# Mutational analysis of a nanobody designed against a ribonuclease P protein

The target is the ribonuclease P protein component from Parcubacteria group bacterium ADurb.Bin016.

Target sequence: MLKKQYHLTKKKDFNRLFKAAETKYYGKLIGVRVVTNGLNYNRFGFIVSRRYCRLATERNLIKRRLASIVKENLCKMVKGYDIVIVVIAPYSLLKFDDLQQELIKAWKKLKLIV

Starting nanobody, numbered sequentially along the chain: QVQLVESGGGLVQAGGSLRLSCAASGRIDDTDAMGWFRQAPGKEREFVAVVNLLFGSTDYAHSVKGRFTISRDNAKNTVYLQMNSLKPEDTAVYYCAVAPGGFFREAPDYWGQGTQVTVSS

In silico complex, binder last:
């Protein structure tokens, strides 16, 4: 379980991520945007639209899968970034192993892990 | 599924104003983005403006910044493009689009049929 301090919750923080011209990843299952935050730790937002996951139970499950993958890799990540992870594929394609593989690929490409 | 219907296009003299509307029906979520692209004859479709629905953040193409304003009616799943100080180079078909929030330029996945805007000199 990912602790509360690692979650993005404020409007201004999401707005910074949506406006930033900084590094981003656009893949098959997920998109990732990253911006510096001035902290000594990373914070994460998880966005799962009803357009991709119709049921609330589906959206909650996908958010939990993403949070679990983040928690598993948190100590390996470069610190000082706000990160939003956006689902861009339908629920039927969002298997845990595929999400994990693509998240790791995205973070390597964004230089958030080595 | 999402359906998008644009309205408000037309003929206007340079320096004039128009307001475009885009009404969305179907499954739109606050985590989505809505906005506008345009395509002039013989040119590629280009980004114009976006609002990210989650918290209302907006962004604009440099060519329209300060002249165009995008807004949203939260109650109606409708976005508006207020276009002021129009120039002949703004002449295009304007398309409404929906995308995942934060990825409007990269991943528009639903499109309207377009509305013609013609700015005469």
């Amino acid at each position: 379980m990912l602790k509360k301090q690692y979650h993005l919750t404020k409007k201004k923080d999401f707005n910074r991520l949506f406006k930033a011209a900084e590094t981003k990843y656009y893949g098959k299952l997920i998109g990732v945007r990253v911006v510096t935050n001035g902290l000594n730790y990373n914070r994460f937002g998880f966005i799962v639209s009803r357009r991709y996951c119709r049921l609330a139970t589906e959206r909650n499950l996908i958010k939990r899968r993403l949070a679990s993958i983040v928690k598993e890799n948190l100590c390996k990540m470069v610190k000082g970034y706000d990160i939003v992870i956006v689902v861009i594929a339908p629920y039927s394609l969002l298997k845990f192993d595929d999400l994990q593989q693509e998240l790791i690929k995205a973070w390597k490409k964004l230089k958030l892990i080595v | 599924q999402v359906q998008l219907v644009e309205s408000g296009g037309g003929l206007v003299q340079a320096g004039g104003s128009l307001r475009l509307s885009c009404a969305a029906s179907g499954r739109i979520d606050d985590t989505d983005a809505m906005g506008w692209f345009r395509q002039a004859p013989g040119k590629e479709r280009e980004f114009v403006a976006v609002v990210n629905l989650l918290f209302g953040s907006t962004d604009y193409a440099h060519s329209v910044k300060g002249r165009f304003t995008i807004s949203r009616d939260n109650a109606k799943n409708t976005v508006y493009l207020q276009m002021n100080s129009l120039k002949p180079e703004d002449t295009a078909v304007y398309y409404c689009a929906v995308a995942p929030g934060g990825f409007f330029r990269e991943a528009p996945d639903y499109w309207g049929q377009g509305t013609q805007v013609t700015v005469s000199s």

All structures and binding effects described here are computational predictions, not experimental measurements.

## Trial 1. Leu54 to Met and Ala99 to Ser

Mutating Leu54 to Met in CDR2 and Ala99 to Ser in CDR3 leaves the nanobody a weaker predicted binder. Leu54 grazes target Ile47, whereas Met54 finds no stable partner. Ser99 keeps the backbone hydrogen bond that alanine makes to target Arg51. These small differences do not explain the decline, and the starting design remains the parent sequence.

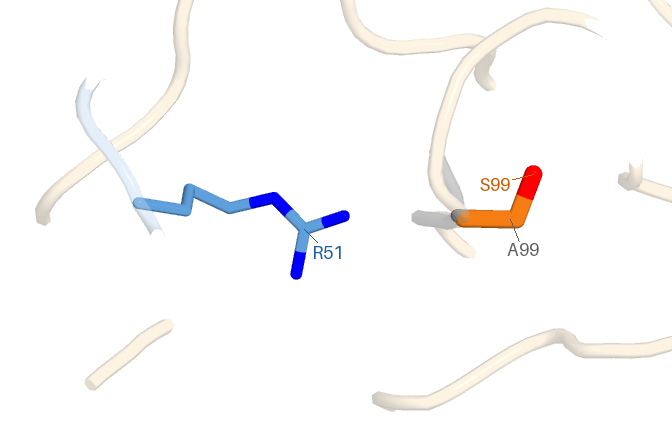
Ala99 to Ser beside target Arg51, with the old side chain in gray, the new one in orange and the target residue in blue. Each close-up shows one of several predicted models, with close polar atoms joined by dashes; the text goes by what most predictions agree on, which may be fewer bonds.

## Trial 2. Asp32 to Tyr and Ala99 to Asp

Consider Asp32 to Tyr in CDR1 together with Ala99 to Asp. Relative to the parent sequence, predicted affinity is greatly lowered. In the parent, Asp32 hydrogen-bonds to target Ser49 and forms a salt bridge with target Arg51, which also bonds to the backbone of binder Ala99. The variant cannot be placed reliably, so its contacts are unknown. Loss of the salt bridge is a plausible cause, although either mutation could be responsible.

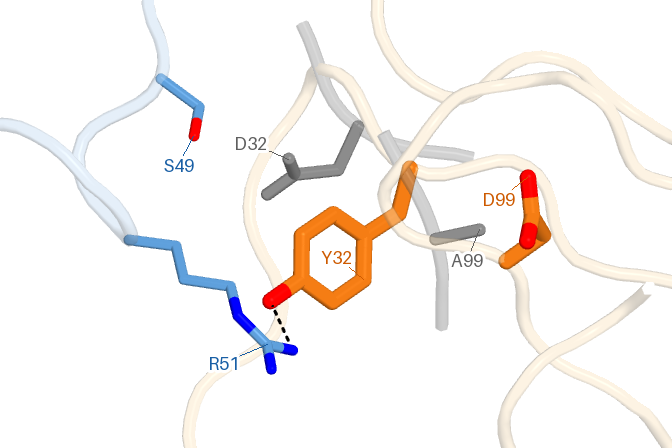
Asp32 to Tyr and Ala99 to Asp, with target Ser49 and Arg51.

## Trial 3. Arg27 to Asp and Ala33 to Asp

Arg27 to Asp with Ala33 to Asp, both in CDR1, versus the parent sequence: predicted binding is stronger. Arg27 lies against the like charge of target Arg54, whereas Asp27 forms a salt bridge with it. Asp33 brushes target Phe18, and binder Phe55 and Ser57 gain contacts with target Phe18 and Asn15, respectively. Replacing repulsion with attraction may help, but the two effects are not separated. Both mutations are carried forward.

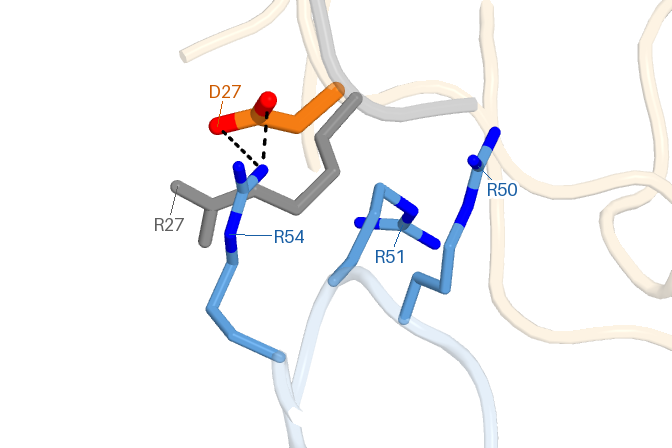
Arg27 to Asp, with target Arg50, Arg51 and Arg54.

## Trial 4. Ser57 to Leu and Glu106 to Tyr

Ser57 to Leu in CDR2 and Glu106 to Tyr in CDR3 leave the nanobody with weaker modelled binding. Leu57 trades a backbone hydrogen bond to target Asn15 for packing against Lys11, Asn15 and Phe18 on the target's helical surface. Tyr106 still rests on target Lys24 but cannot reproduce the glutamate's salt bridge. The lost polar interactions may outweigh the added packing, and neither mutation is kept.

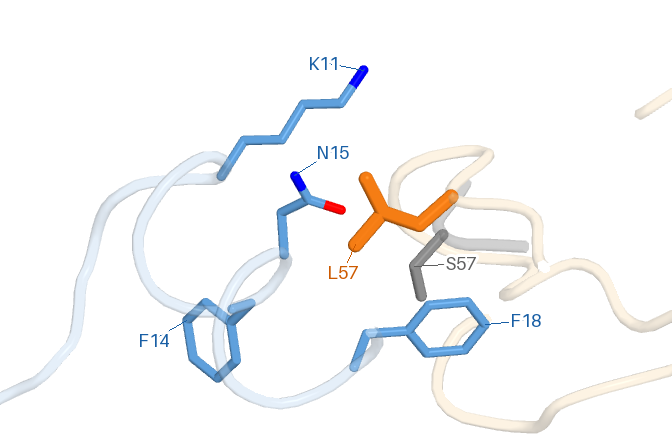
Ser57 to Leu, with target Lys11, Phe14, Asn15 and Phe18.

## Trial 5. Thr58 to Arg and Phe103 to Trp

Consider Thr58 to Arg in CDR2 and Phe103 to Trp in CDR3. Computed affinity falls relative to the parent sequence. Either residue at position 58 only skims target Lys19. Phe103 lies across the target strand residues Lys24, Tyr26, Gly31, Val32, Arg33 and Val86, and Trp103 keeps these while adding Tyr25. The contacts offer no clear explanation, though the larger ring may fit less well or the arginine may be unwelcome near a lysine.

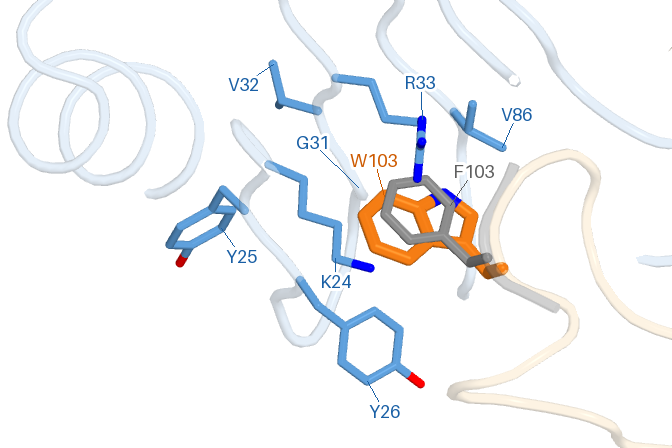
Phe103 to Trp, with target Lys24, Tyr25, Tyr26, Gly31, Val32, Arg33 and Val86.

## Trial 6. Asp29 to Asn and Glu106 to Ala

Against the parent sequence, Asp29 to Asn in CDR1 with Glu106 to Ala is predicted to bind far more weakly. Asn29 stays against target Ser49 but loses the aspartate's packing on target Arg50 and its hydrogen bond to that residue's backbone. Ala106 touches target Tyr26 instead of pairing with Lys24. Each mutation removes a negative charge facing a basic surface, which probably contributes to the loss.

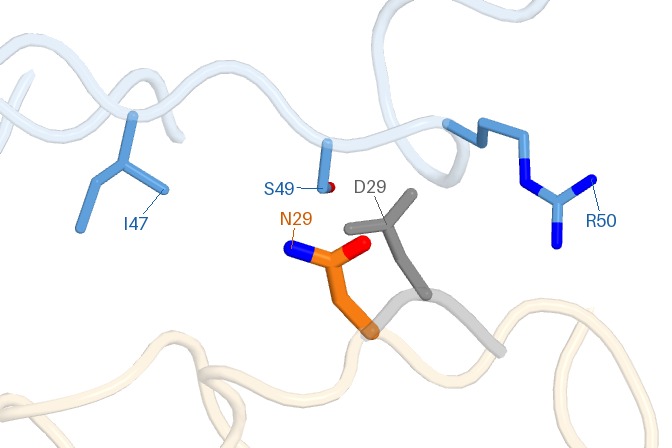
Asp29 to Asn, with target Ile47, Ser49 and Arg50.

## Trial 7. Ser57 to Trp and Asp109 to Lys

Ser57 to Trp, combined with Asp109 to Lys in CDR3, leaves a much weaker predicted binder. Ser57 engages target Asn15, while Asp109 forms a salt bridge with target Arg51 and a hydrogen bond to Tyr52. Neither replacement maintains contact with the target. Lysine is likely repelled by the arginine, and tryptophan may be too bulky beside the helix.

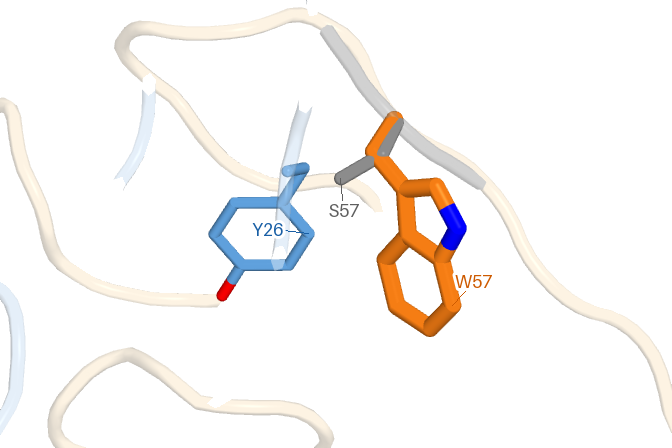
Ser57 to Trp, with target Tyr26 and the old binder superimposed on the new pose.

## Trial 8. Asp27 to Arg and Ser57 to Leu

Consider the reversion of Asp27 to Arg alongside Ser57 to Leu. Expected affinity is lower than that of the parent sequence. The salt bridge to target Arg54 gives way to neighbouring positive charges. Leu57 covers target Lys11, Phe14, Asn15 and Phe18, but the backbone hydrogen bond to Asn15 disappears. The result is consistent with a cost from restored repulsion, though leucine may share responsibility.

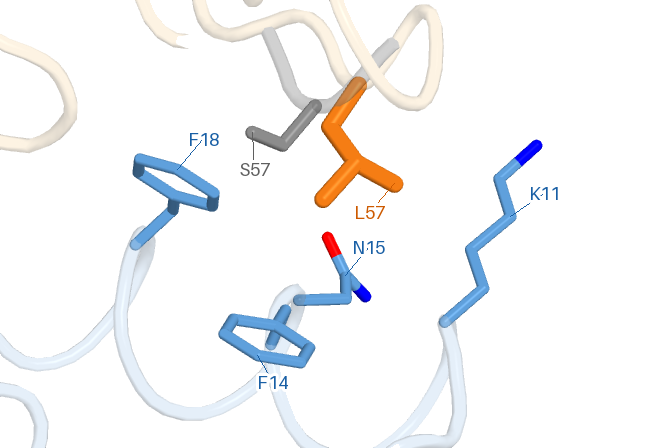
Ser57 to Leu among target Lys11, Phe14, Asn15 and Phe18.

## Trial 9. Ser57 to Leu and Gly102 to Phe

Ser57 to Leu with Gly102 to Phe in CDR3, versus the parent sequence: modelled binding is stronger. Gly102 offers only a backbone hydrogen bond to target Arg33. Phe102 keeps it and settles among target Phe14, Leu17, Phe18, Arg33, Ile47 and Val84, a largely hydrophobic pocket between helix and strands. Leu57 again exchanges its hydrogen bond for packing on the adjoining helix. Burial of this nonpolar surface plausibly explains the gain, although neither mutation is tested alone. Both enter the parent sequence.

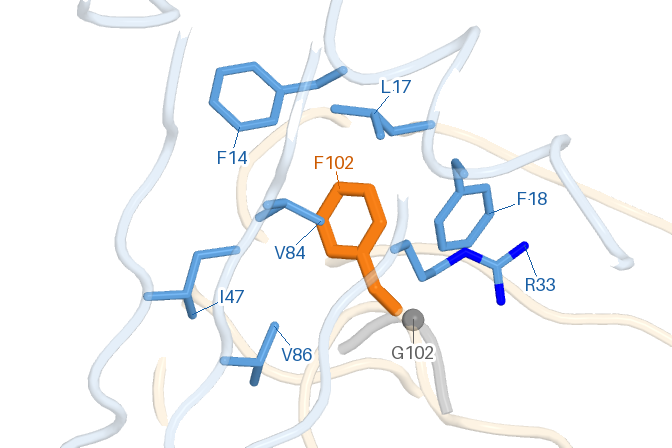
Gly102 to Phe, with target Phe14, Leu17, Phe18, Arg33, Ile47, Val84 and Val86.

## Trial 10. Asp27 to Glu and Thr31 to Asp

Asp27 to Glu and Thr31 to Asp in CDR1 leave the nanobody a far weaker binder in the prediction. In the current parent, Asp27 only grazes target Arg50 and Arg51, and Glu27 has no lasting contact. Asp31, like threonine, sits against target Ile47, while binder Phe102 and Phe103 lose their packing on target Arg33. A carboxylate beside a hydrophobic side chain may be costly even on a basic target.

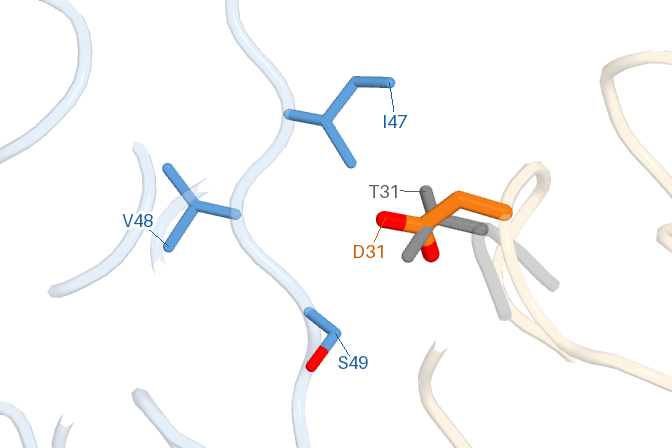
Thr31 to Asp, with target Ile47, Val48 and Ser49.

## Trial 11. Thr31 to Asn and Phe55 to Tyr

Consider Thr31 to Asn with Phe55 to Tyr in CDR2. Relative to the parent sequence, predicted affinity is lowered. Asn31 retains contact with target Ile47, extends to Val48 and Ser49, and hydrogen-bonds to the Val48 backbone. Tyr55 reproduces the contacts of phenylalanine with target Lys11 and Phe14. The contacts do not account for the decline, but both replacements are more polar and may be harder to bury.

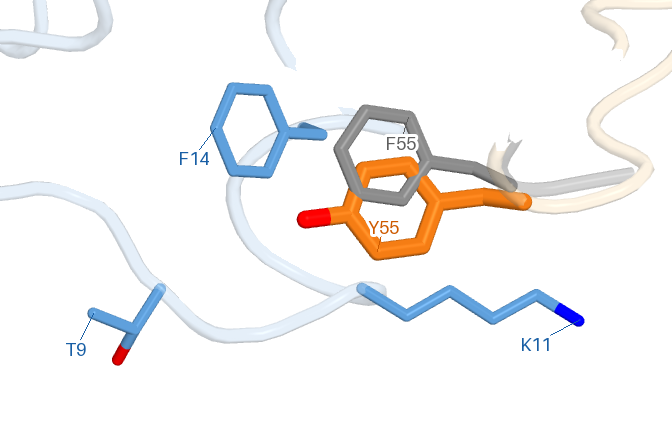
Phe55 to Tyr, with target Thr9, Lys11 and Phe14.

## Trial 12. Asp29 to Thr and Gly56 to Ser

Compared with the parent sequence, Asp29 to Thr with Gly56 to Ser in CDR2 gives stronger computed binding. Position 29 shifts from target Ser49 and Arg50 to Arg50 and Arg51, and Ser56 makes a new, glancing contact with target Lys11. Binder Asp30 gains a salt bridge with target Arg50, whose backbone now hydrogen-bonds to binder Thr31 instead of residue 29, although binder Ile28, Asp32 and Asp109 lose hydrogen bonds. The pair may seat CDR1 more favorably, and both mutations are carried forward.

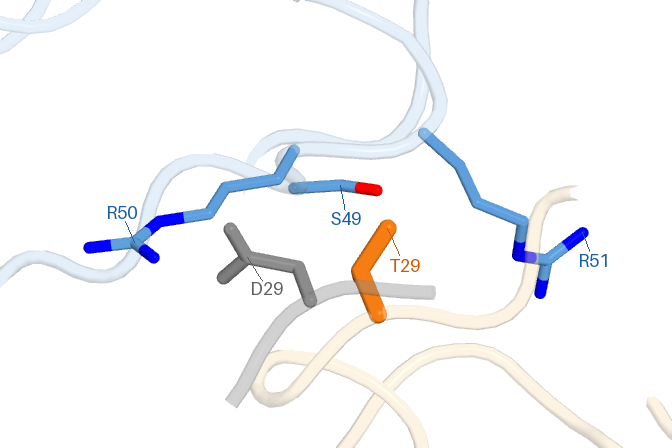
Asp29 to Thr, with target Ser49, Arg50 and Arg51.

## Trial 13. Val50 to Glu and Gly101 to Asn

Val50 to Glu in CDR2 and Gly101 to Asn in CDR3 leave the nanobody a roughly equal predicted binder. Glu50 rests on target Phe18 as valine does. Asn101 reaches target Ile47, whereas glycine only brushes Val86. Elsewhere, binder Glu106 loses a salt bridge to target Arg33, and binder Asp33 leaves target Phe18. Gains and losses may cancel, and the parent sequence is retained.

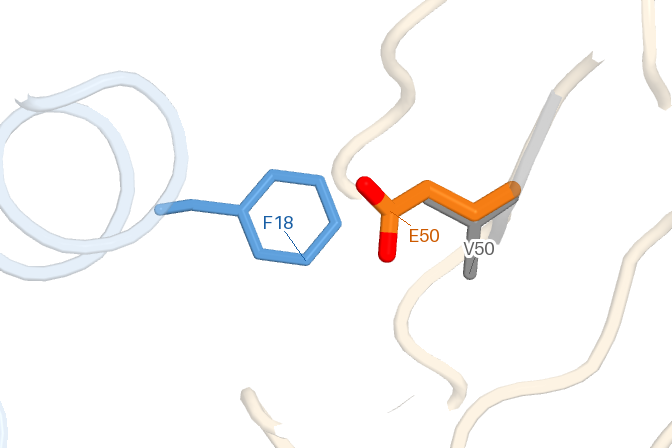
Val50 to Glu, with target Phe18.

## Trial 14. Asp30 to Ser and Asp32 to Tyr

Consider Asp30 to Ser and Asp32 to Tyr in CDR1. Modelled affinity drops far below that of the parent sequence. The aspartates pair with target Arg50 and Arg51, respectively, and neutral replacements cannot form these salt bridges. The variant's placement is too uncertain to assign contacts. Tyr32 accompanies the same uncertainty in trial 2, which suggests, without proving, that it is poorly tolerated.

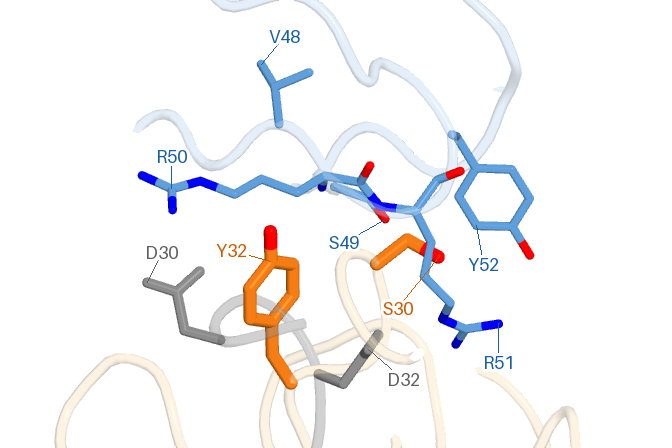
Asp32 to Tyr and Asp30 to Ser superimposed on the earlier design's pose, with target Val48 through Tyr52.

## Trial 15. Asp33 to Leu and Ser56 to Arg

Asp33 to Leu with Ser56 to Arg, versus the parent sequence: predicted binding is far weaker. Local contacts change little, with residue 33 still against target Phe18 and residue 56 still skimming target Lys11. However, binder Asp30 and Thr31 lose their polar bonds to target Arg50. The added net positive charge, or a shift in CDR1, may underlie the loss.

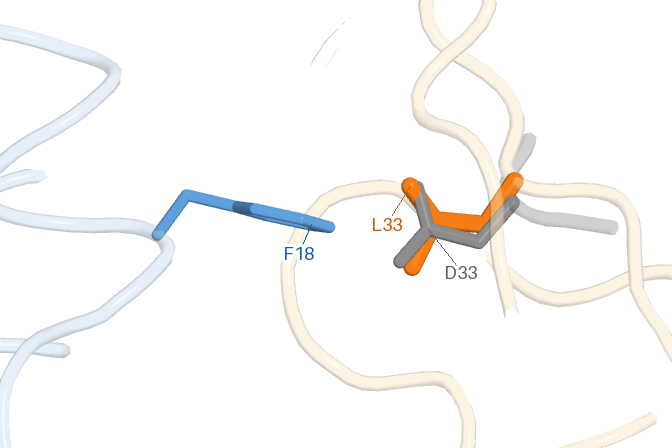
Asp33 to Leu, with target Phe18.

## Trial 16. Asp32 to Ser and Phe103 to Thr

Asp32 to Ser and Phe103 to Thr leave the nanobody with much weaker expected binding. Ser32 loses the salt bridge to target Arg51 and finds no substitute. Thr103 retains target Tyr26 but no longer reaches Gly31, Val32, Arg33 or Val86. New contacts elsewhere in CDR3 apparently cannot offset the combined loss of a charge pair and aromatic packing.

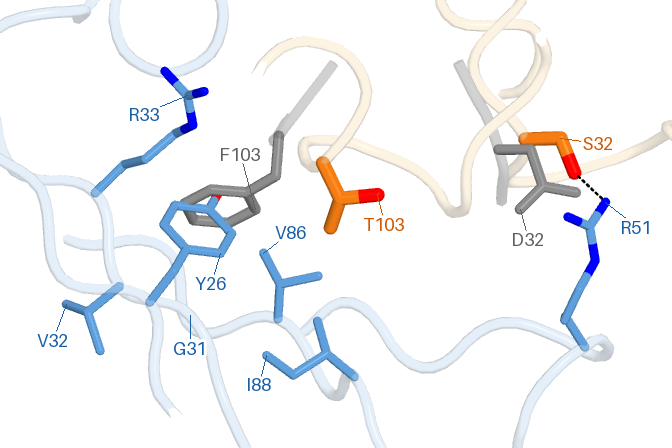
Phe103 to Thr and Asp32 to Ser, with target residues including Tyr26, Arg33, Arg51 and Val86.

## Trial 17. Asp30 to Glu and Phe103 to Pro

Consider Asp30 to Glu and Phe103 to Pro. Relative to the parent sequence, computed affinity is sharply lowered. Glu30 keeps the charge but not the salt bridge to target Arg50, hinting that side-chain length matters. Of the surface that phenylalanine covers, Pro103 touches only target Tyr26, and it may also distort CDR3.

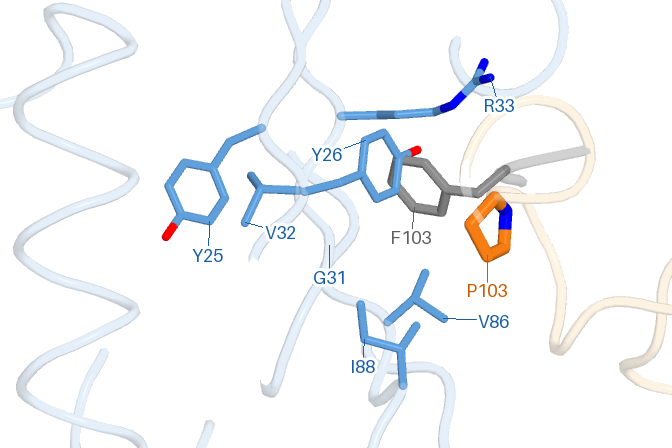
Phe103 to Pro, with target residues including Tyr26, Gly31, Val32, Arg33 and Val86.

## Trial 18. Thr29 to Trp and Phe103 to Gln

Against the parent sequence, Thr29 to Trp with Phe103 to Gln is predicted to be far weaker. Trp29 preserves contact with target Arg50 and Arg51, but binder Thr31 disengages from Arg50. Gln103 keeps only target Tyr26. Lost aromatic packing is again a plausible cause, although tryptophan may also disturb CDR1.

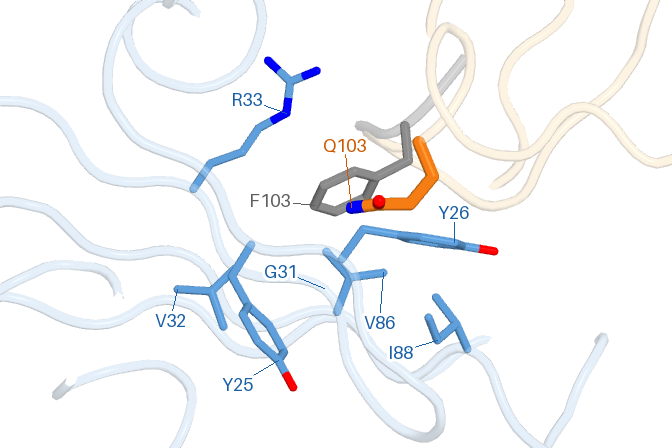
Phe103 to Gln, with target residues including Tyr26, Gly31, Val32, Arg33 and Val86.

## Final design and target preferences

The best design comes from trial 12 and carries Arg27 to Asp, Asp29 to Thr, Ala33 to Asp, Gly56 to Ser, Ser57 to Leu and Gly102 to Phe. It is predicted to bind far more strongly than the starting nanobody, with a confidently modelled interface.

Final sequence: QVQLVESGGGLVQAGGSLRLSCAASGDITDTDDMGWFRQAPGKEREFVAVVNLLFSLTDYAHSVKGRFTISRDNAKNTVYLQMNSLKPEDTAVYYCAVAPGFFFREAPDYWGQGTQVTVSS

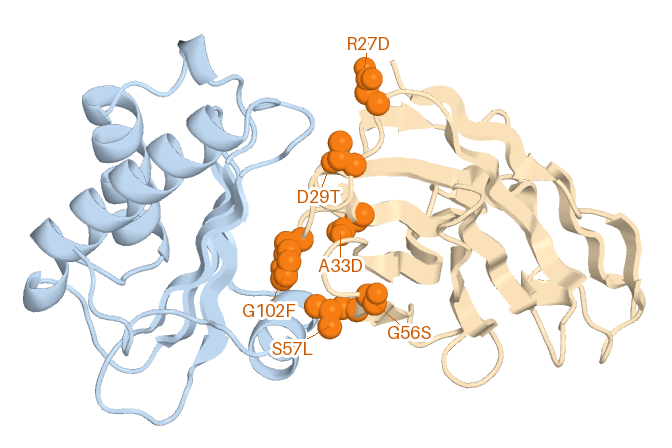
The final complex, with the target in pale blue, the binder in pale orange and side chains that differ from the start as orange spheres.

Because mutations come in pairs, preferences at single positions are inferences. The predictions favor a hydrophobic center, with binder Phe102 between the target's helix and strands, Phe103 across the strands, and Phe55 and Leu57 along the helix. Around it they favor well-placed acids: binder Asp30 for target Arg50, binder Asp32 and Asp109 for target Arg51, and binder Glu106 for target Lys24 and Arg33. Small, neutral threonines suit binder positions 29 and 31.

The predictions disfavor variants that remove these acids, add positive charge at binder positions 27, 56, 58 or 109, make position 31 more polar, or replace Phe103 with a smaller or larger side chain. On this target, they favor matching shape and charge over simply adding contacts.